Target, the chaperone NapD from Skermanella: MLPDEVHISSLIVQAMPDTMPAVAASVLAMPGLEIHAAAEGKMVVVLETADEGEIVARISEINLLNGVMSVNLVYH

Starting nanobody: EVQLVESGGGLVQAGGSLRLFCAASGFTLSDDWVAWLRQAPGKRREWVALITNEGKIHYADSVKDRFTISRDNAKNTVSLQMNSLKPEDTAIYFCARLDKNFRPLWGQGTQVTVSS

Predicted complex (target, then binder):
């Protein structure tokens, strides 16, 4: 029996400043994500997922957004 | 109480136009980013249009050249003019405000139905 898990992760998204508004809007549309801060091409996103596979999937999705340069998982 | 209220939704024929409004109470929208998003039944929520606190405007490709977002600071509202509507534009439309920390406040949504 698999245990019930809730993973709370923090991501640092770096994007070109001109594209950050569209990136923020895209993140806003994604379930389980909250934007906690954004300034000067960096955005802190908190992600609640059921497993590590969903974390990878969401990082990949954000990395594909136009203007995103990197997405870094801040491990806790 | 701090809230956003959407209005202006309804039933419209394909090719028609509709204007949605997002009104803020308890706070001022002029310092915030405001986005319109939509969600059709059984589909993922998607963003539609965004206006920043500096007035920069961004649209999703699917609505570009058909929808126009605007801000009226005197009325503390943001509106979405939707032209050349298609049946695939049918959805519940939400406005969301992102504060200086990009934390969202959501409205309740307004239904837009485009018939063929």
């Amino acid at each position: 029996m698999l245990p019930d898990e809730v993973h709370i992760s923090s991501l640092i998204v770096q994007a070109m400043p001109d594209t950050m508004p569209a990136v923020a809007a895209s993140v806003l549309a994604m379930p389980g994500l909250e934007i906690h801060a954004a300034a000067e091409g960096k955005m802190v996103v908190v992600l609640e997922t059921a497993d590590e596979g969903e974390i990878v999937a969401r990082i990949s999705e954000i990395n594909l957004l136009n203007g995103v340069m990197s997405v870094n998982l801040v491990y806790h | 109480e701090v809230q956003l209220v959407e209005s202006g939704g309804g039933l419209v024929q394909a090719g028609g136009s509709l204007r949605l409004f997002c009104a803020a109470s308890g706070f001022t929208l002029s310092d915030d980013w405001v986005a319109w998003l939509r969600q059709a039944p059984g589909k993922r929520r998607e963003w539609v249009a965004l206006i920043t606190n500096e007035g920069k405007i961004h649209y999703a490709d699917s609505v570009k050249d058909r929808f126009t977002i605007s801000r009226d600071n005197a009325k503390n509202t943001v509106s979405l003019q939707m032209n050349s509507l298609k049946p695939e534009d049918t959805a519940i439309y939400f406005c969301a405000r992102l504060d200086k920390n990009f934390r969202p406040l959501w409205g309740q949504g307004t239904q837009v139905t485009v018939s063929s």

The site on NapD combines a helical face bearing Pro21, Ala25 and Leu28 with a strand running from Ile35 to Ala38. The nanobody meets it with framework residues and all three binding loops (CDRs). Numbering is sequential along each chain, and residues belong to the nanobody unless assigned to NapD. All structures and binding effects here are computed, not measured, and may be mistaken.

## Arg103Asn

Problem: What does Arg103Asn, which removes a CDR3 charge, do?

Solution: It is predicted to be deleterious. Arg103 has no stable contact with NapD, yet the candidate cannot be placed reliably on the target. The contacts do not explain why.

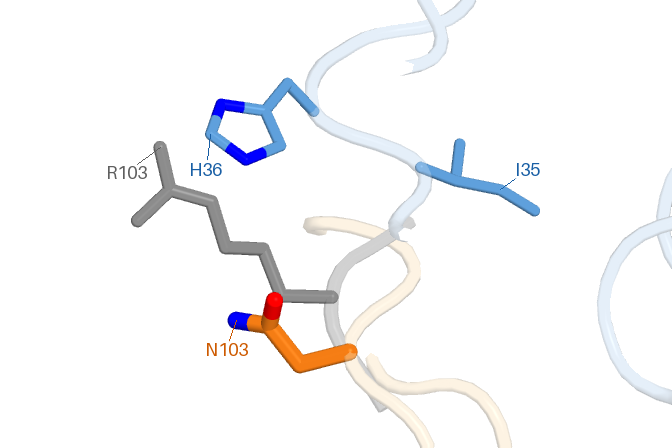
Arg103Asn near NapD's Ile35 and His36, with the old side chain gray, the new one orange and target residues blue. Dashes in these pictures mark polar contacts in a single prediction; the discussion ignores those that don't recur across predictions.

## Pro104Thr

Problem: How does Pro104Thr, next along CDR3, fare?

Solution: Computed binding goes down. The proline rests against NapD's Leu28, whereas threonine yields no convincing complex. A polar, branched side chain may suit this hydrophobic spot poorly.

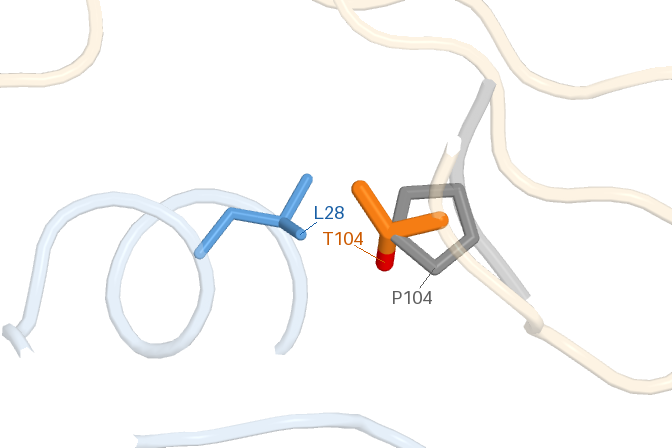
Pro104Thr beside NapD's Leu28.

## Ile57Pro

Problem: What follows from Ile57Pro in CDR2?

Solution: A predicted gain makes this the parent. Neither side chain keeps contact with NapD, but Leu50 now reaches NapD's Ala25. Proline may help indirectly by restraining the backbone.

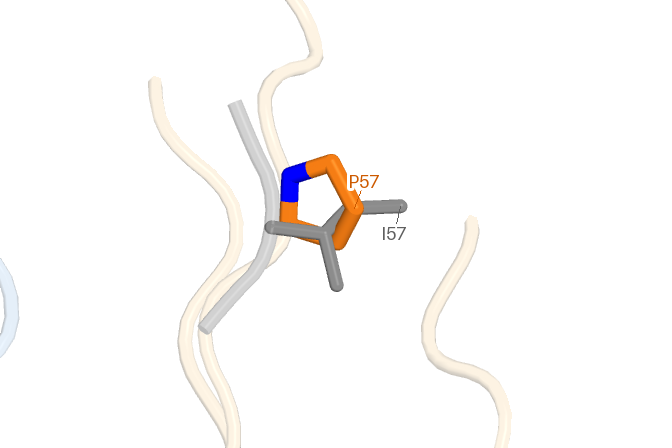
Ile57Pro, with no NapD residue close enough to draw.

## Ala96Val + Leu98Met + Phe102Tyr

Problem: How does CDR3 take Ala96Val + Leu98Met + Phe102Tyr?

Solution: The set is computed to be unfavorable. Val96 presses on NapD's Leu28, which alanine only grazed, and Met98 keeps leucine's contact there. Tyr102 retains NapD's Ile35 and Ala38 while trading its Ala24 for Ala37. The added bulk may fit poorly, but no single mutation can be blamed.

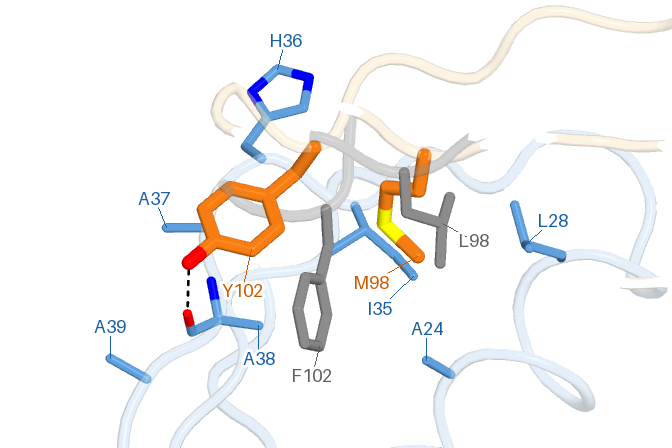
Phe102Tyr and Leu98Met among NapD residues including Ala24, Leu28 and Ile35 to Ala39.

## Leu98Gln + Asn101Thr

Problem: What comes of Leu98Gln + Asn101Thr in CDR3?

Solution: The predicted loss is large. In the parent, Leu98 lies against NapD's Leu28 and Asn101 forms a backbone-to-backbone hydrogen bond with NapD's Ala37. The candidate has no dependable placement, perhaps because glutamine brings a polar amide into a hydrophobic contact.

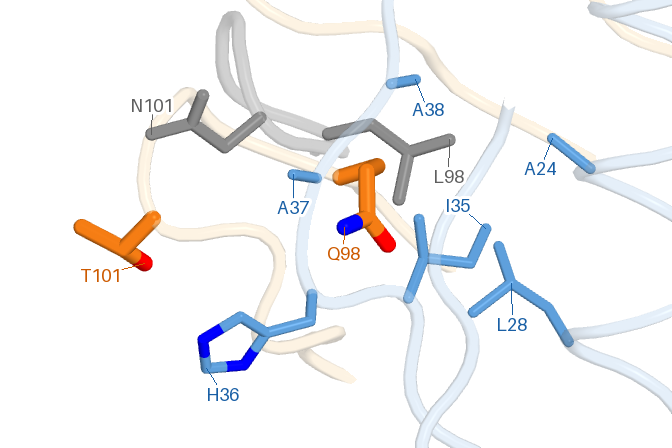
Leu98Gln and Asn101Thr with NapD's Ala24, Leu28 and Ile35 to Ala38.

## His58Tyr

Problem: Does His58Tyr in CDR2 make a difference?

Solution: It is predicted to be neutral, so the parent stays. Both rings lean on NapD's Pro21, and tyrosine adds a hydrogen bond to the backbone of NapD's Asp18. That bond may merely replace one to water.

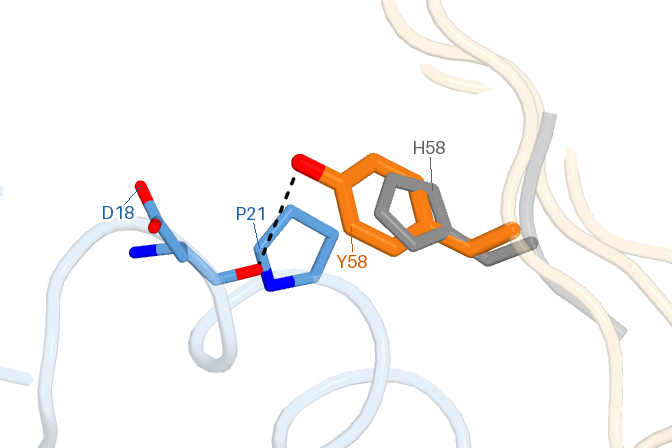
His58Tyr beside NapD's Asp18 and Pro21.

## Leu50Trp + Thr52Glu + Leu98Ile

Problem: What about Leu50Trp + Thr52Glu + Leu98Ile, spanning CDR2 and CDR3?

Solution: Computed binding drops sharply, and no credible complex emerges. In the parent, Leu50 covers NapD's Pro21 and Ala25, Thr52 meets that same proline, and Leu98 meets NapD's Leu28. Bulk, charge or altered branching could each disturb this nonpolar fit.

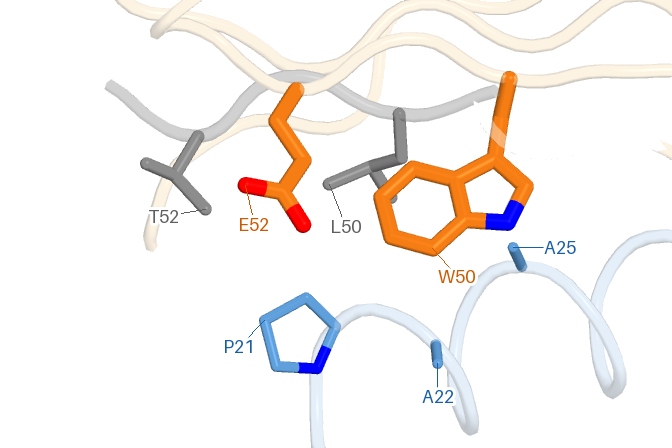
Leu50Trp and Thr52Glu with NapD's Pro21, Ala22 and Ala25.

## Lys100Pro

Problem: What does Lys100Pro do in CDR3?

Solution: Computed binding holds level, and the parent is kept. Neither residue engages NapD steadily, which may explain the tolerance.

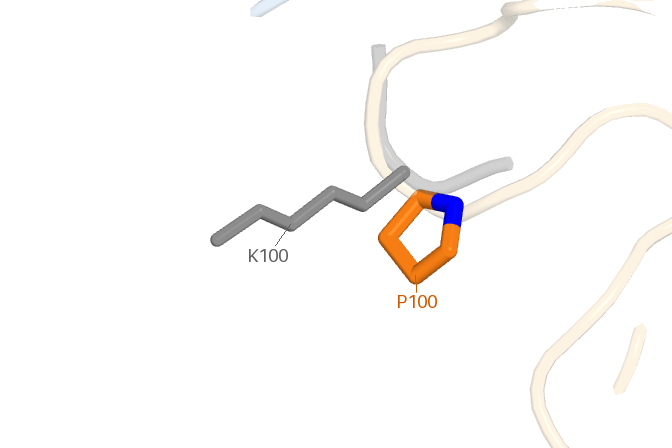
Lys100Pro, with no NapD residue in drawing range.

## His58Val + Asn101Trp

Problem: His58Val + Asn101Trp shrinks a CDR2 residue and enlarges one in CDR3. With what result?

Solution: Affinity is expected to stay about the same, and neither is adopted. Valine preserves the contact with NapD's Pro21. Trp101 loses the backbone bond to NapD's Ala37 and only skims the strand, while Lys56 gains a possibly compensating hydrogen bond to the backbone of NapD's Asp18.

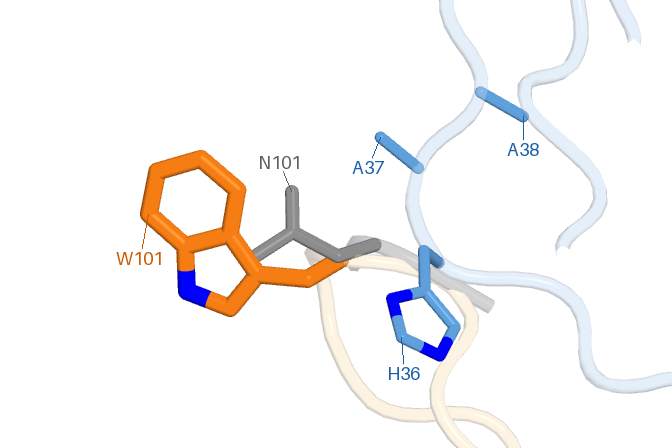
Asn101Trp near NapD's His36, Ala37 and Ala38.

## Leu50Asn + Leu98Pro

Problem: What happens with Leu50Asn + Leu98Pro, in CDR2 and CDR3?

Solution: The pair is predicted to be strongly deleterious. The leucines cover NapD's Pro21, Ala25 and Leu28, and without them the binding geometry is uncertain. Asparagine is probably too polar for this patch, and proline may distort CDR3.

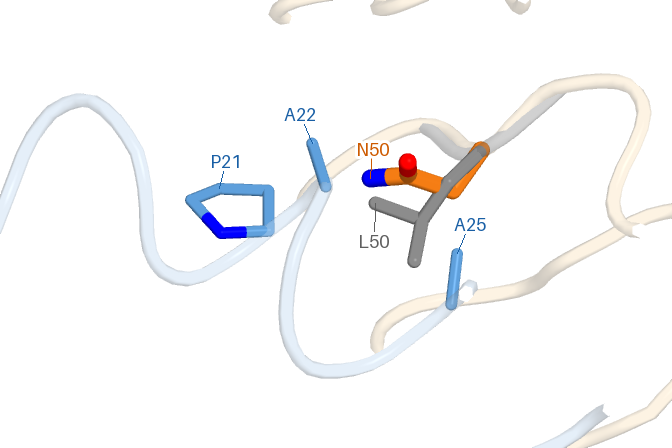
Leu50Asn, overlaid on the parent's pose, with NapD's Pro21, Ala22 and Ala25.

## His58Tyr + Pro104Ala

Problem: How does His58Tyr + Pro104Ala, in the same two loops, compare with the parent?

Solution: Computed binding goes up, and both mutations carry forward. Tyr58 keeps histidine's contact with NapD's Pro21, while Ala104 touches NapD's Leu28 more lightly than proline did. Since His58Tyr alone is predicted to be neutral, alanine or the pairing probably matters, though the contacts do not show how.

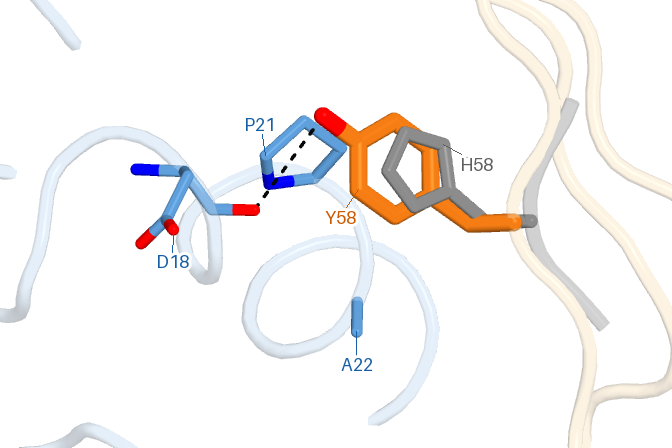
His58Tyr with NapD's Asp18, Pro21 and Ala22.

## Leu50Trp + Tyr58Phe

Problem: How does CDR2 respond to Leu50Trp + Tyr58Phe?

Solution: The pair is expected to reduce affinity greatly. Both parent residues sit on NapD's Pro21, with Leu50 also on its Ala25, but the candidate finds no reliable position. Phenylalanine removes only a hydroxyl, so crowding by tryptophan is the likelier, though unproven, cause.

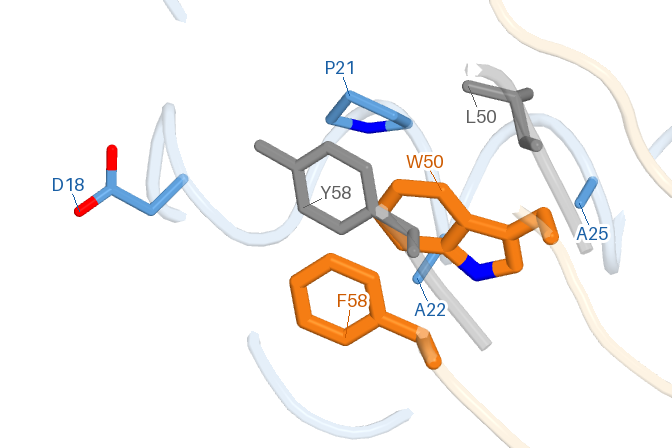
Leu50Trp and Tyr58Phe with NapD's Asp18, Pro21, Ala22 and Ala25.

## Asn53Asp + Gly55Ala

Problem: What is the effect of Asn53Asp + Gly55Ala in CDR2?

Solution: The prediction is neutral, leaving the parent in place. Neither position has a lasting contact with NapD before or after.

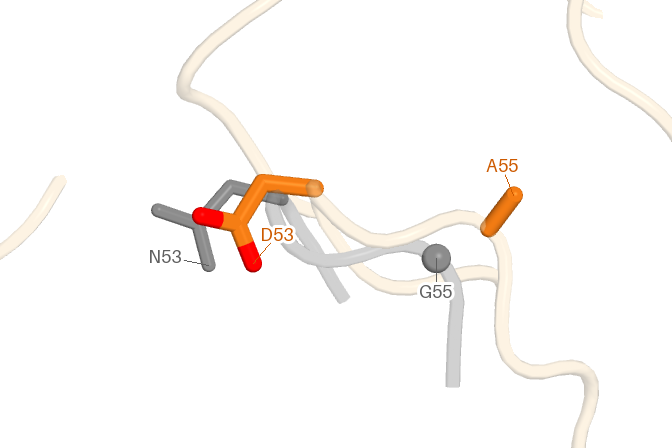
Asn53Asp and Gly55Ala, with no NapD residue near enough to show.

## Leu29Ile + Asp31Asn + Asn101Ser

Problem: Where does Leu29Ile + Asp31Asn + Asn101Ser, in CDR1 and CDR3, lead?

Solution: It leads to a predicted loss. The CDR1 positions make no steady contact in either form. Asn101 by now only brushes NapD's Ile35, His36 and Ala37, and serine brushes the last two. These small differences offer no clear explanation.

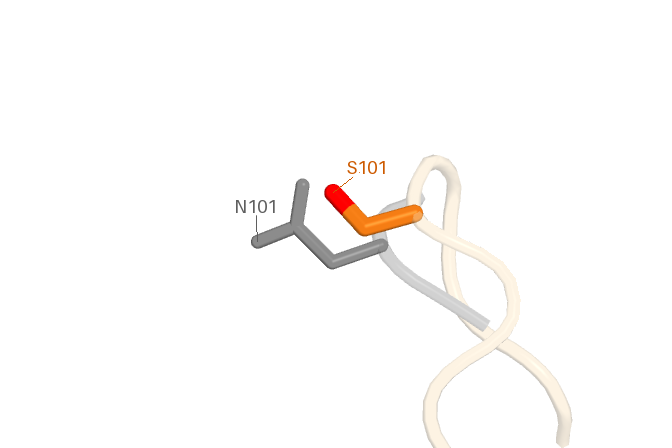
Asn101Ser, with no NapD residue close enough to draw.

## Lys100Pro + Asn101Ser + Arg103Asn

Problem: What do the CDR3 mutations Lys100Pro + Asn101Ser + Arg103Asn do together?

Solution: They are predicted to be beneficial, and the candidate becomes the parent. Position 100 stays out of contact, Ser101 grazes only NapD's His36, and position 103 loses a faint touch on NapD's Ile35. Elsewhere, Trp33 picks up NapD's Ala24 and Phe102 gains NapD's Ala37, suggesting that the loop seats better. Arg103Asn alone gave a predicted loss, so context appears to matter.

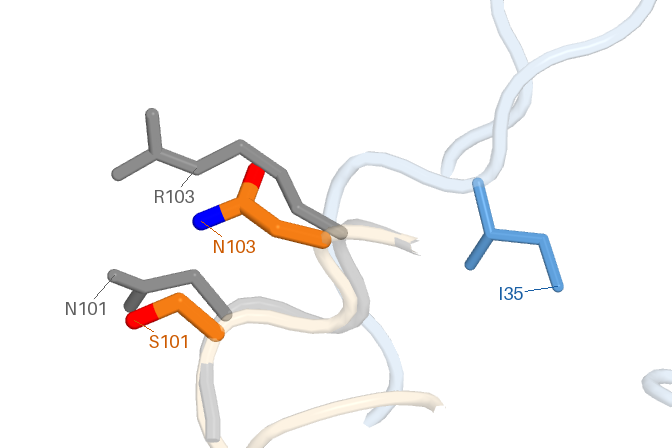
Asn101Ser and Arg103Asn near NapD's Ile35.

## Ser101Arg + Phe102Gly + Ala104Gly

Problem: How does Ser101Arg + Phe102Gly + Ala104Gly fare in that loop?

Solution: It is computed to be highly unfavorable, with no trustworthy complex. Ser101 and Ala104 hardly meet the target, but Phe102 covers NapD's Ile35, Ala37 and Ala38. Losing that ring plausibly costs most, and the glycines may also loosen the loop.

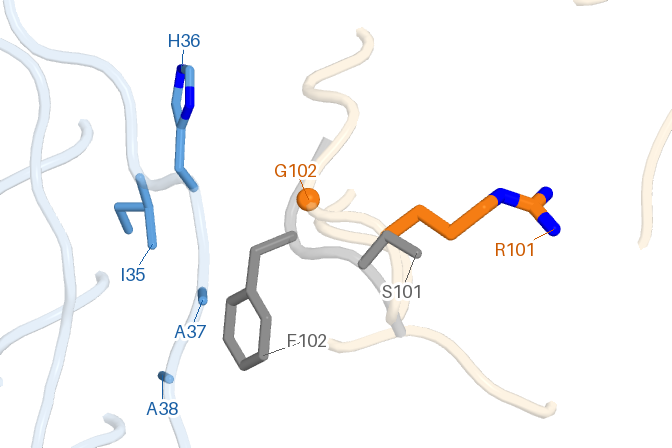
Phe102Gly and Ser101Arg, overlaid on the parent's pose, with NapD's Ile35 to Ala38.

## Ala35Glu + Leu50Asn + Leu98Pro

Problem: What results from Ala35Glu + Leu50Asn + Leu98Pro, one mutation per CDR?

Solution: Computed binding falls steeply, and the placement becomes uncertain. The leucines covering NapD's helix are again gone, and a charge arrives where Ala35 lightly touched NapD's Leu28. All three changes could spoil hydrophobic packing.

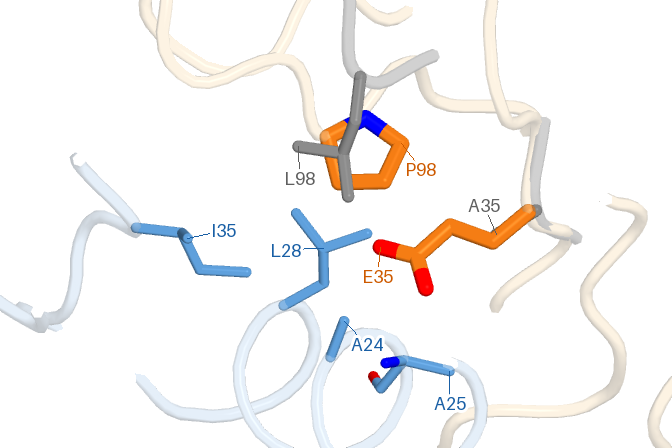
Leu98Pro and Ala35Glu, overlaid on the parent's pose, with NapD's Ala24, Ala25, Leu28 and Ile35.

## Phe102Tyr

Problem: What does Phe102Tyr in CDR3 do by itself?

Solution: It brings a large predicted loss. The ring still meets NapD's Ile35 and Ala38 but loses its Ala37. Tyrosine did reach that alanine in the earlier triple mutant, also a predicted loss, so the better inference is that a hydroxyl suits this nonpolar patch poorly.

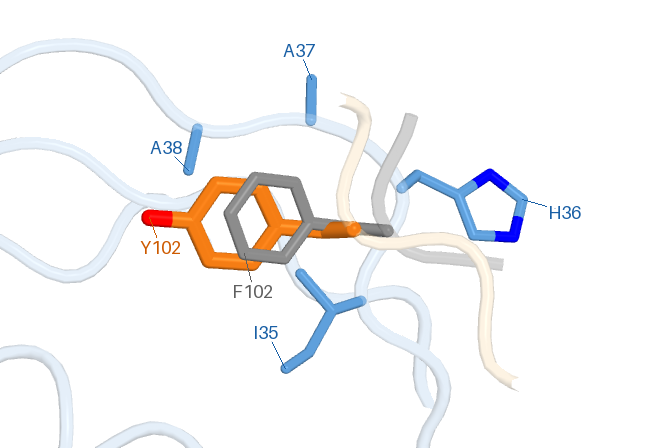
Phe102Tyr against NapD's Ile35 to Ala38.

## The resulting design

The best design overall: EVQLVESGGGLVQAGGSLRLFCAASGFTLSDDWVAWLRQAPGKRREWVALITNEGKPYYADSVKDRFTISRDNAKNTVSLQMNSLKPEDTAIYFCARLDPSFNALWGQGTQVTVSS

It carries Ile57Pro + His58Tyr + Lys100Pro + Asn101Ser + Arg103Asn + Pro104Ala. Its predicted binding is far better than the starting nanobody's, with moderate confidence in the modelled interface.

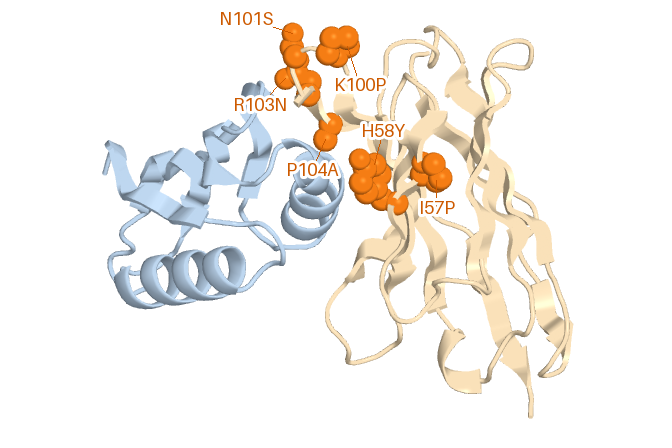
The final complex, with NapD pale blue, the nanobody pale orange and the mutated side chains as orange spheres.

## What NapD asks of a binder

The predictions favor a close hydrophobic fit over NapD's helix and strand: Leu50 on NapD's Pro21 and Ala25, Leu98 on its Leu28, and Phe102 on its Ile35, Ala37 and Ala38. The case for the leucines rests on combined mutations. Trp33, Leu37, Trp47, Thr52 and Trp106 complete the helix packing, and Arg44 forms a salt bridge with NapD's Glu61, though none is tested alone. Position 58 appears to accept histidine, tyrosine or valine against NapD's Pro21.

Predicted gains come with changes at the margins, around 57 and in CDR3 on either side of Phe102, which may help seat the main contacts. The predictions disfavor candidates with tryptophan or asparagine at 50, any tested replacement of Leu98, tyrosine or glycine at 102, or threonine at 104.